The target, a DUF488 family protein from a Gammaproteobacteria bacterium: MPIRCTKHVYAPPEADDGCRIIVMRRYPRGVAKWRAHGFLPELAPTLPLVHWYHEQKNAIEAQWHNADPERFGTEIARFWRVYSRRYLSEMRRQRPLIEWLSALERDFGLTLTLLCACHDHRLCHRSLLADLIAESPARRPRR

The starting design, a 63-residue minibinder: QKYSKKELKKVFLILLELAANFAKDVGNPEILYDFIEAFPPFVADIDDEEVYKEIEKQIKKVQ

Computed backbone of the complex, before any changes:
Amino acid sequence: MPIRCTKHVYAPPEADDGCRIIVMRRYPRGVAKWRAHGFLPELAPTLPLVHWYHEQKNAIEAQWHNADPERFGTEIARFWRVYSRRYLSEMRRQRPLIEWLSALERDFGLTLTLLCACHDHRLCHRSLLADLIAESPARRPRR
Amino acid sequence: QKYSKKELKKVFLILLELAANFAKDVGNPEILYDFIEAFPPFVADIDDEEVYKEIEKQIKKVQ
Repeated sequence: MPIRCTKHVYAPPEADDGCRIIVMRRYPRGVAKWRAHGFLPELAPTLPLVHWYHEQKNAIEAQWHNADPERFGTEIARFWRVYSRRYLSEMRRQRPLIEWLSALERDFGLTLTLLCACHDHRLCHRSLLADLIAESPARRPRR
Repeated sequence: QKYSKKELKKVFLILLELAANFAKDVGNPEILYDFIEAFPPFVADIDDEEVYKEIEKQIKKVQ
């Protein structure tokens, strides 16, 4: 069964990556076109959301990271919940593309690897997008 | 609720190029042919000359 993957856009291509899709707002600097099979900026967060992400994350880090690690953890978790809801709201406008990417994987057996340049993959839209593609309406037969 | 013809065309052209690029990279044109064969009713509903020309272009690219 194909497995949806995510990796850093600068990580070397591997045969198991399958179909490599860059999901960044702008094409990454220094990445040759042959490194990916597709470039889908529609699946990246909008610039206002990216700016909000960095502003909030930087403020939380500056205020709590060293001063109160427990509070830092709860503030990061709250921040991520808000960001996740906003990103998924933006992706509602991309439902046809996401549904057909899901079909490409399920019905045609293509492994999809989502690429972006986020420093922390745990706080990255590519993880949310991977889940969203997995959760799209499925017609998969059960065994 | 179905998507508009404009939305369907956009999504089809995106995925057509993706499938073709992958098919060419791994040396397996059947990936592209299988993709195209799955969409004939969908493509016929679009009925757009740009779509037919793009299909021909992508087939030649992977051959």

The site had two neighboring parts. A target helix offered a hydrophobic face made of Pro96, Leu97, Trp100, Leu101, Leu104 and Phe108. Beside it lay the target's strand residues Cys19 and Ile21 and a loop carrying His37. The binder's first helix spanned both parts, with Val11 and Leu15 on the helical face and Leu18, Asn21, Phe22 and Asp25 around His37. Its second helix added Phe35, Ala38, Phe39 and Phe42.

All structures and binding outcomes here were computed, and none was measured. Each step made one or two substitutions in the best design so far, called the template.

Step 1 was F35Y, which tied with the template on predicted affinity. In the binder's second helix, Phe35 had rested on the target's Leu104. Tyrosine kept that contact and also reached the target's Phe108. The aromatic ring apparently did the same job with or without a hydroxyl, and the template stayed as it was.

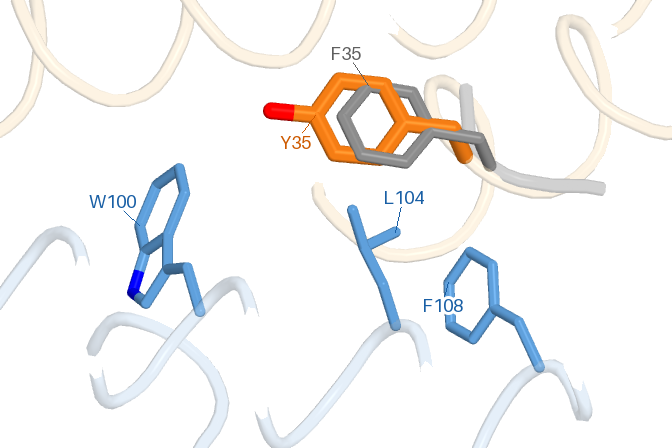
F35Y beside the target's Trp100, Leu104 and Phe108, with the old side chain in gray, the new one in orange and target residues in blue. Each close-up shows one of several predicted models, with close polar atoms joined by dashes; a bond that most other predictions lack is treated as absent in the text.

Step 2, N21H, sent predicted binding downward. The binder's Asn21 had lain against the target's His37 and hydrogen-bonded to its backbone. Histidine did both as well, so the contacts did not explain the loss, though a ring may fit here less comfortably than a small amide. Asn21 stayed.

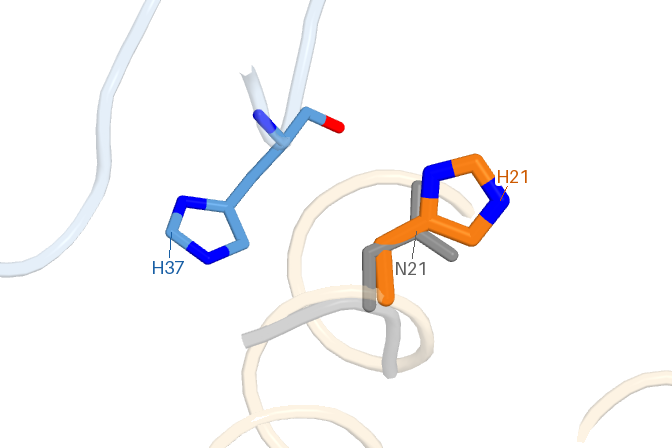
N21H next to the target's His37.

Step 3 combined L18P and D25Q, and the modelled complex became less stable. The binder's Leu18 had nestled among the target's Cys19, Ile21 and His37, whereas proline met only the target's Gly38. Glutamine preserved the hydrogen bond from Asp25 to His37. The binder also shifted, and its Phe42 left the target's Trp100. Proline lacks a backbone NH and tends to distort a helix, making it the likelier cause, but the pair was not separated. Both were dropped.

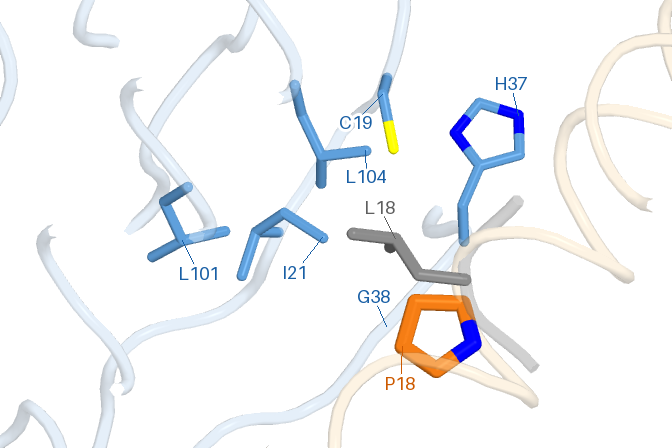
L18P among the target's Cys19, Ile21, His37 and Gly38.

Step 4 paired F22K with A38L and appeared to compromise predicted binding. The binder's Phe22 had covered the target's Gly18, Cys19, His37 and Leu110, while its Ala38 touched the target's Phe108. The variant could not be placed reliably, so its contacts were unknown. Putting a charge on a largely nonpolar patch could have been costly, as could extra bulk beside Phe108. Neither substitution was kept.

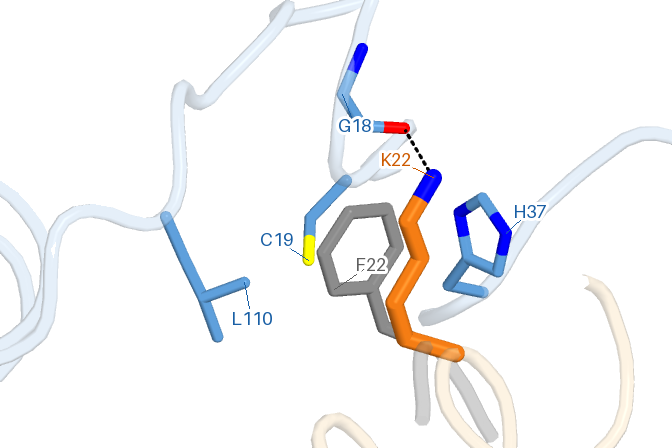
F22K with the target's Gly18, Cys19, His37 and Leu110.

Step 5, F22A, made the design a poorer predicted binder than the template. Again no trustworthy binding arrangement emerged. This time the only change was trimming the binder's ring to a methyl group, which suggested that its broad cover of the patch around the target's Cys19 helped seat the binder. Phe22 remained.

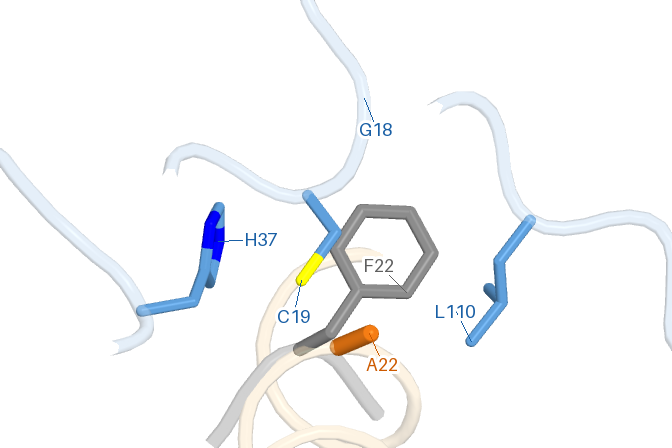
F22A with the target's Gly18, Cys19, His37 and Leu110.

Step 6 introduced A19I and I46L, and the variant beat the template on predicted affinity by a wide margin. In the binder's first helix, Ala19 had made no lasting contact with the target, but the longer isoleucine reached the target's Leu104. Position 46, in the second helix, stayed off the interface with either side chain. The binder's Leu8 also picked up the target's Trp100, and its Tyr3 settled against Glu99.

Filling a hydrophobic gap beside Leu104 was the most visible explanation, although leucine at 46 might have improved the binder's own fold. With neither tested alone, the credit belonged to the pair, and both entered the template.

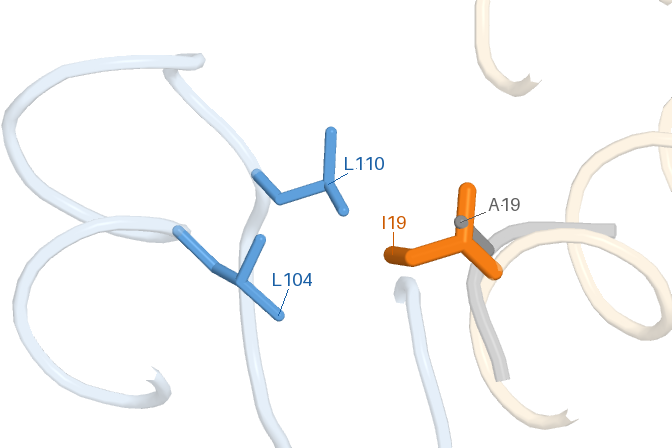
A19I near the target's Leu104 and Leu110.

With step 7, I14V and L18F, predicted binding fell steeply. Shortening the binder's Ile14 left it only grazing the target's Leu40. Phenylalanine at 18 kept the leucine's partners and added the target's Gly38, Leu101 and Leu104. Farther along, however, the binder's Leu8 lost Trp100, Leu15 lost Leu101, and Tyr3 no longer lay against Glu99. The larger ring may have propped the helix away from the target, though the valine could have contributed too. The template was unchanged.

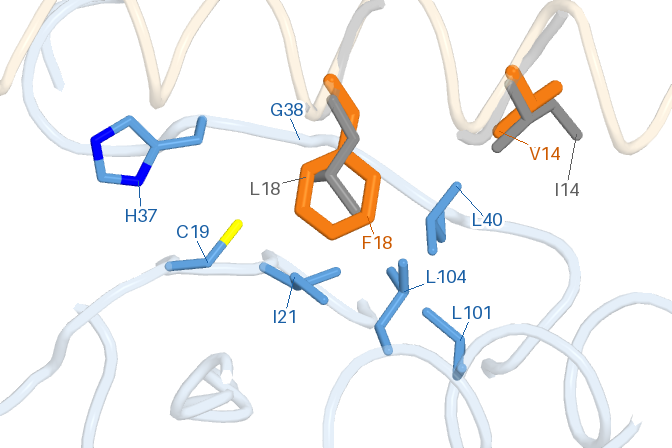
L18F and I14V with the target's Cys19, Ile21, His37, Leu40, Leu101 and Leu104.

Following N21K in step 8, the complex was predicted to be less stable. Lysine still touched the target's His37, but its hydrogen bonds went to the backbone of the target's Lys33 and Ala36. The binder's Leu18 moved from His37 toward Gly38, and its Ile14 and Leu15 lost the target's Leu40 and Leu101, respectively. As with histidine, a larger side chain did worse, suggesting that compact asparagine suited this loop. It stayed.

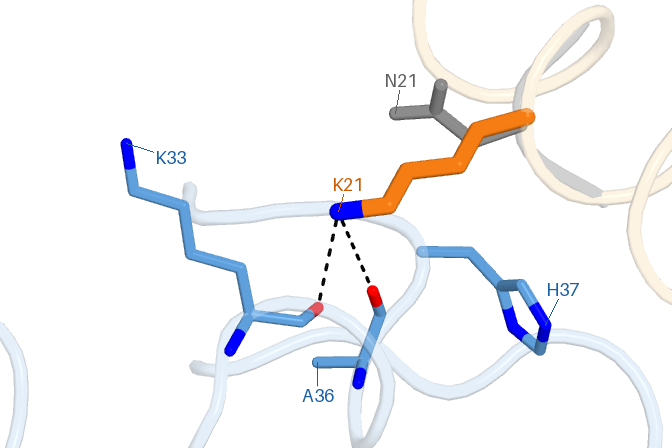
N21K alongside the target's Lys33, Ala36 and His37.

Step 9 tried F22A on the updated template, where it appeared to damage predicted binding severely. This time the complex could be inspected. Alanine still touched the target's Cys19 and His37 but fell short of Gly18 and Leu110. A new contact between the binder's Asp34 and the target's Phe108 did not compensate. The position seemed to need a broad hydrophobic surface, and Phe22 was retained.

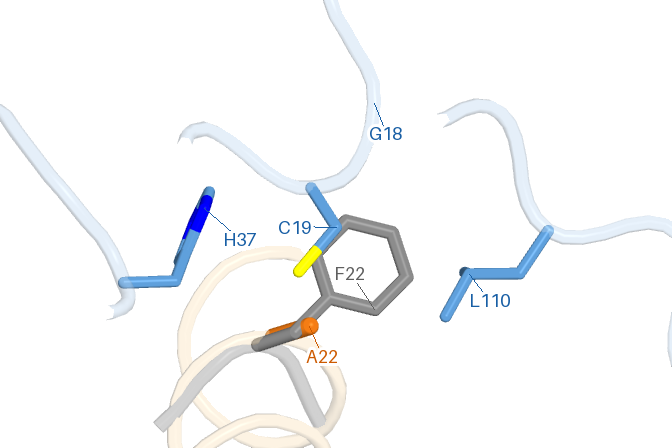
F22A in the updated template, with the target's Gly18, Cys19, His37 and Leu110.

Step 10, A38G, gave a better predicted binder than the template. The binder's Ala38 had touched the target's Phe108, and glycine made no lasting contact of its own. Its neighbors gained instead: the binder's Asp34 met Phe108, and Phe39 reached the target's Ala103 and Leu104, although Leu8 and Phe12 came off Trp100. Glycine usually costs a helix some stability, but removing the methyl group may have let this one settle more favorably on the target. A38G joined the template.

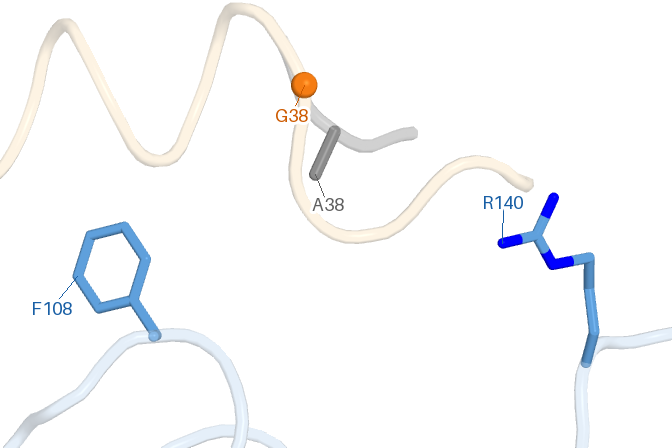
A38G near the target's Phe108 and Arg140.

In step 11, the L8K variant lost to the template on predicted affinity. The binder's Leu8, early in the first helix, had only brushed the target's Trp100, and lysine found no stable partner. The contacts of the binder's Asp34 and Phe39 gained in the previous step also disappeared. Leucine may have helped position the two helices, a role that a charged side chain would fill poorly. Leu8 was kept.

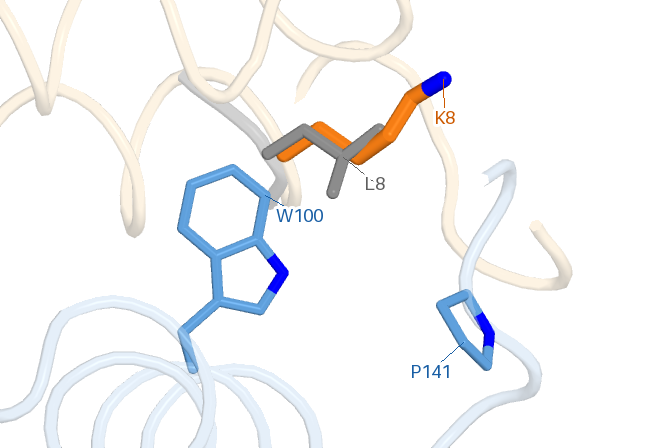
L8K near the target's Trp100 and Pro141.

For step 12, D25Y, the direction of predicted binding was downward. Tyrosine still lay against the target's His37 but lacked the hydrogen bond made by the binder's Asp25. Elsewhere, the binder's Pro41 lost the target's Trp100. A short polar partner seemed to serve the histidine better than a bulky ring, so Asp25 stayed.

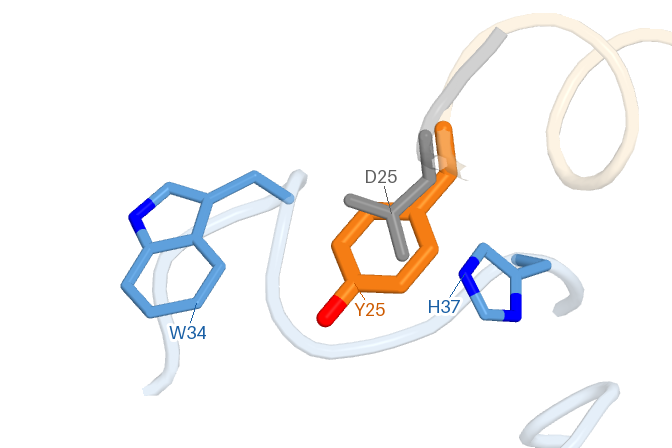
D25Y beside the target's Trp34 and His37.

After P40K in step 13, the modelled complex was more stable. The binder's Pro40 had touched the target's Trp100, while lysine had no persistent target contact. The binder's Leu8 and Phe12 returned to Trp100, as its Ile14, Phe22 and Asp34 loosened from the target's Leu40, Leu110 and Phe108, respectively. The benefit was probably indirect: replacing proline may have relaxed the second helix and allowed a better arrangement around the tryptophan. P40K was carried forward.

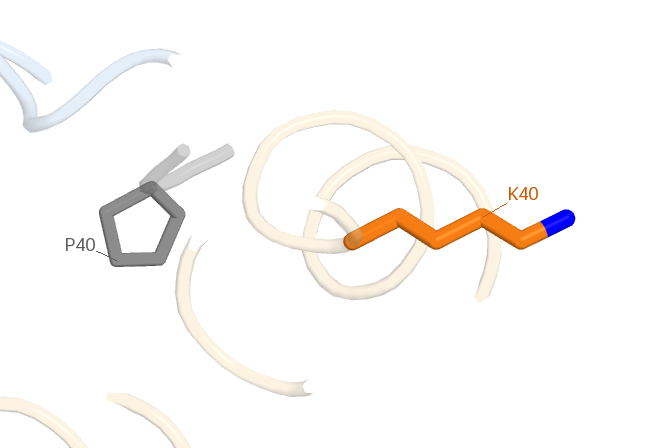
P40K, with the old binder laid onto the new pose and no target residue close enough to be drawn.

Step 14, L18I, appeared to be neutral for predicted binding. Isoleucine kept the target's His37 but traded Cys19 and Ile21 for the target's Gly38 and Leu40, and the binder's Leu15 regained Leu101. An aliphatic side chain of this size could apparently use either set of neighbors about equally well. The template kept Leu18.

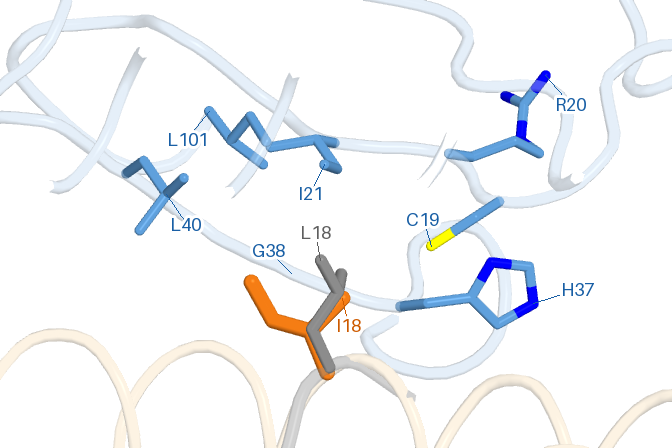
L18I among the target's Cys19, Ile21, His37, Gly38 and Leu40.

Relative to the template, D34W in step 15 made a weaker predicted binder. The binder's Asp34 had only skimmed the target's Phe108, and tryptophan made fuller contact with it. The binder's Leu15 gained the target's Leu101, but its Phe39 lost Arg140. These changes did not clearly account for the result, though a large ring at the rim may have disturbed the second helix. Asp34 remained.

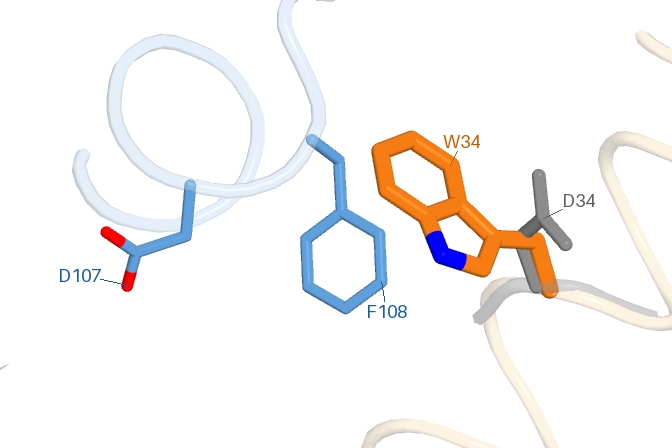
D34W next to the target's Asp107 and Phe108.

Step 16 brought I14Y and F35V, and the variant trailed the template on predicted affinity. The binder's Ile14 had lightly touched the target's Leu40, Glu42 and Leu97. Tyrosine leaned on the first two and hydrogen-bonded to Glu42. Valine at 35 still met the target's Leu104 and Phe108, with less surface to offer than phenylalanine. Meanwhile, the binder's Tyr3 lost both its contact and its hydrogen bond with the target's Glu99. Either substitution could have been responsible, and neither was adopted.

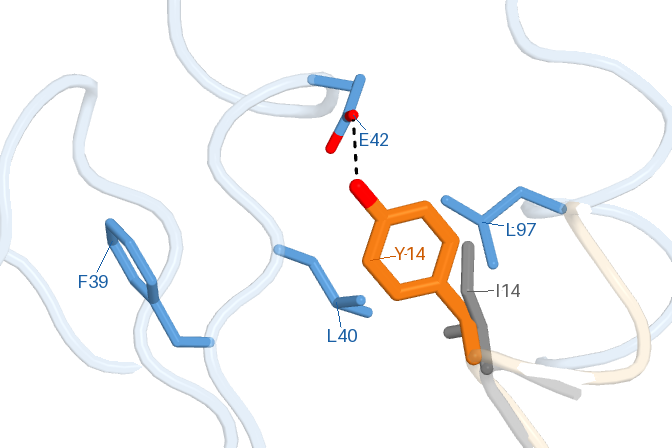
I14Y with the target's Phe39, Leu40, Glu42 and Leu97.

The best design overall came from step 13 and carried A19I, A38G, P40K and I46L. It was predicted to bind far better than the start, with a confidently modelled interface.

Its sequence: QKYSKKELKKVFLILLELIANFAKDVGNPEILYDFIEGFKPFVADLDDEEVYKEIEKQIKKVQ

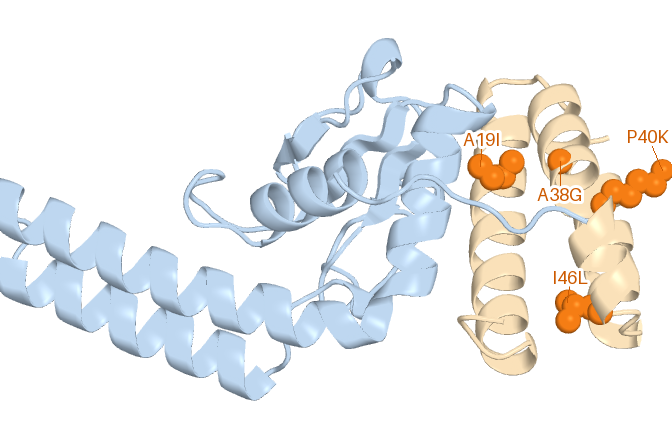
The whole final complex, with the target in pale blue, the binder in pale orange and the side chains that differ from the start as orange spheres.

For this target, the predictions favored hydrophobic cover of the helical face. The binder's Leu8, Val11, Phe12, Leu15, Phe39 and Phe42 gathered around the target's Trp100, while Leu15, Ile19 and Phe35 covered Leu104. Ile19 earned its place together with Leu46, and tyrosine served as well as phenylalanine at 35. At the edges, the binder's Tyr3 hydrogen-bonded to the target's Glu99, and Phe39, Pro41 and Phe42 met the target's tail at Arg140, Pro141 and Arg143.

Around the target's His37, the predictions favored a broad aromatic ring at binder position 22, leucine or isoleucine at 18, and short hydrogen-bonding side chains at 21 and 25. In the second helix, they preferred glycine to alanine at 38 and lysine to proline at 40, apparently for how the neighboring residues settled.

They argued against shrinking the binder's Phe22, putting lysine at 8, or adding bulk at 21, 25 or 34. Proline and phenylalanine at 18 also looked risky, though each was tested only in a pair. Extra contacts at one position were a poor guide on their own, and had to be weighed against what the rest of the interface gave up.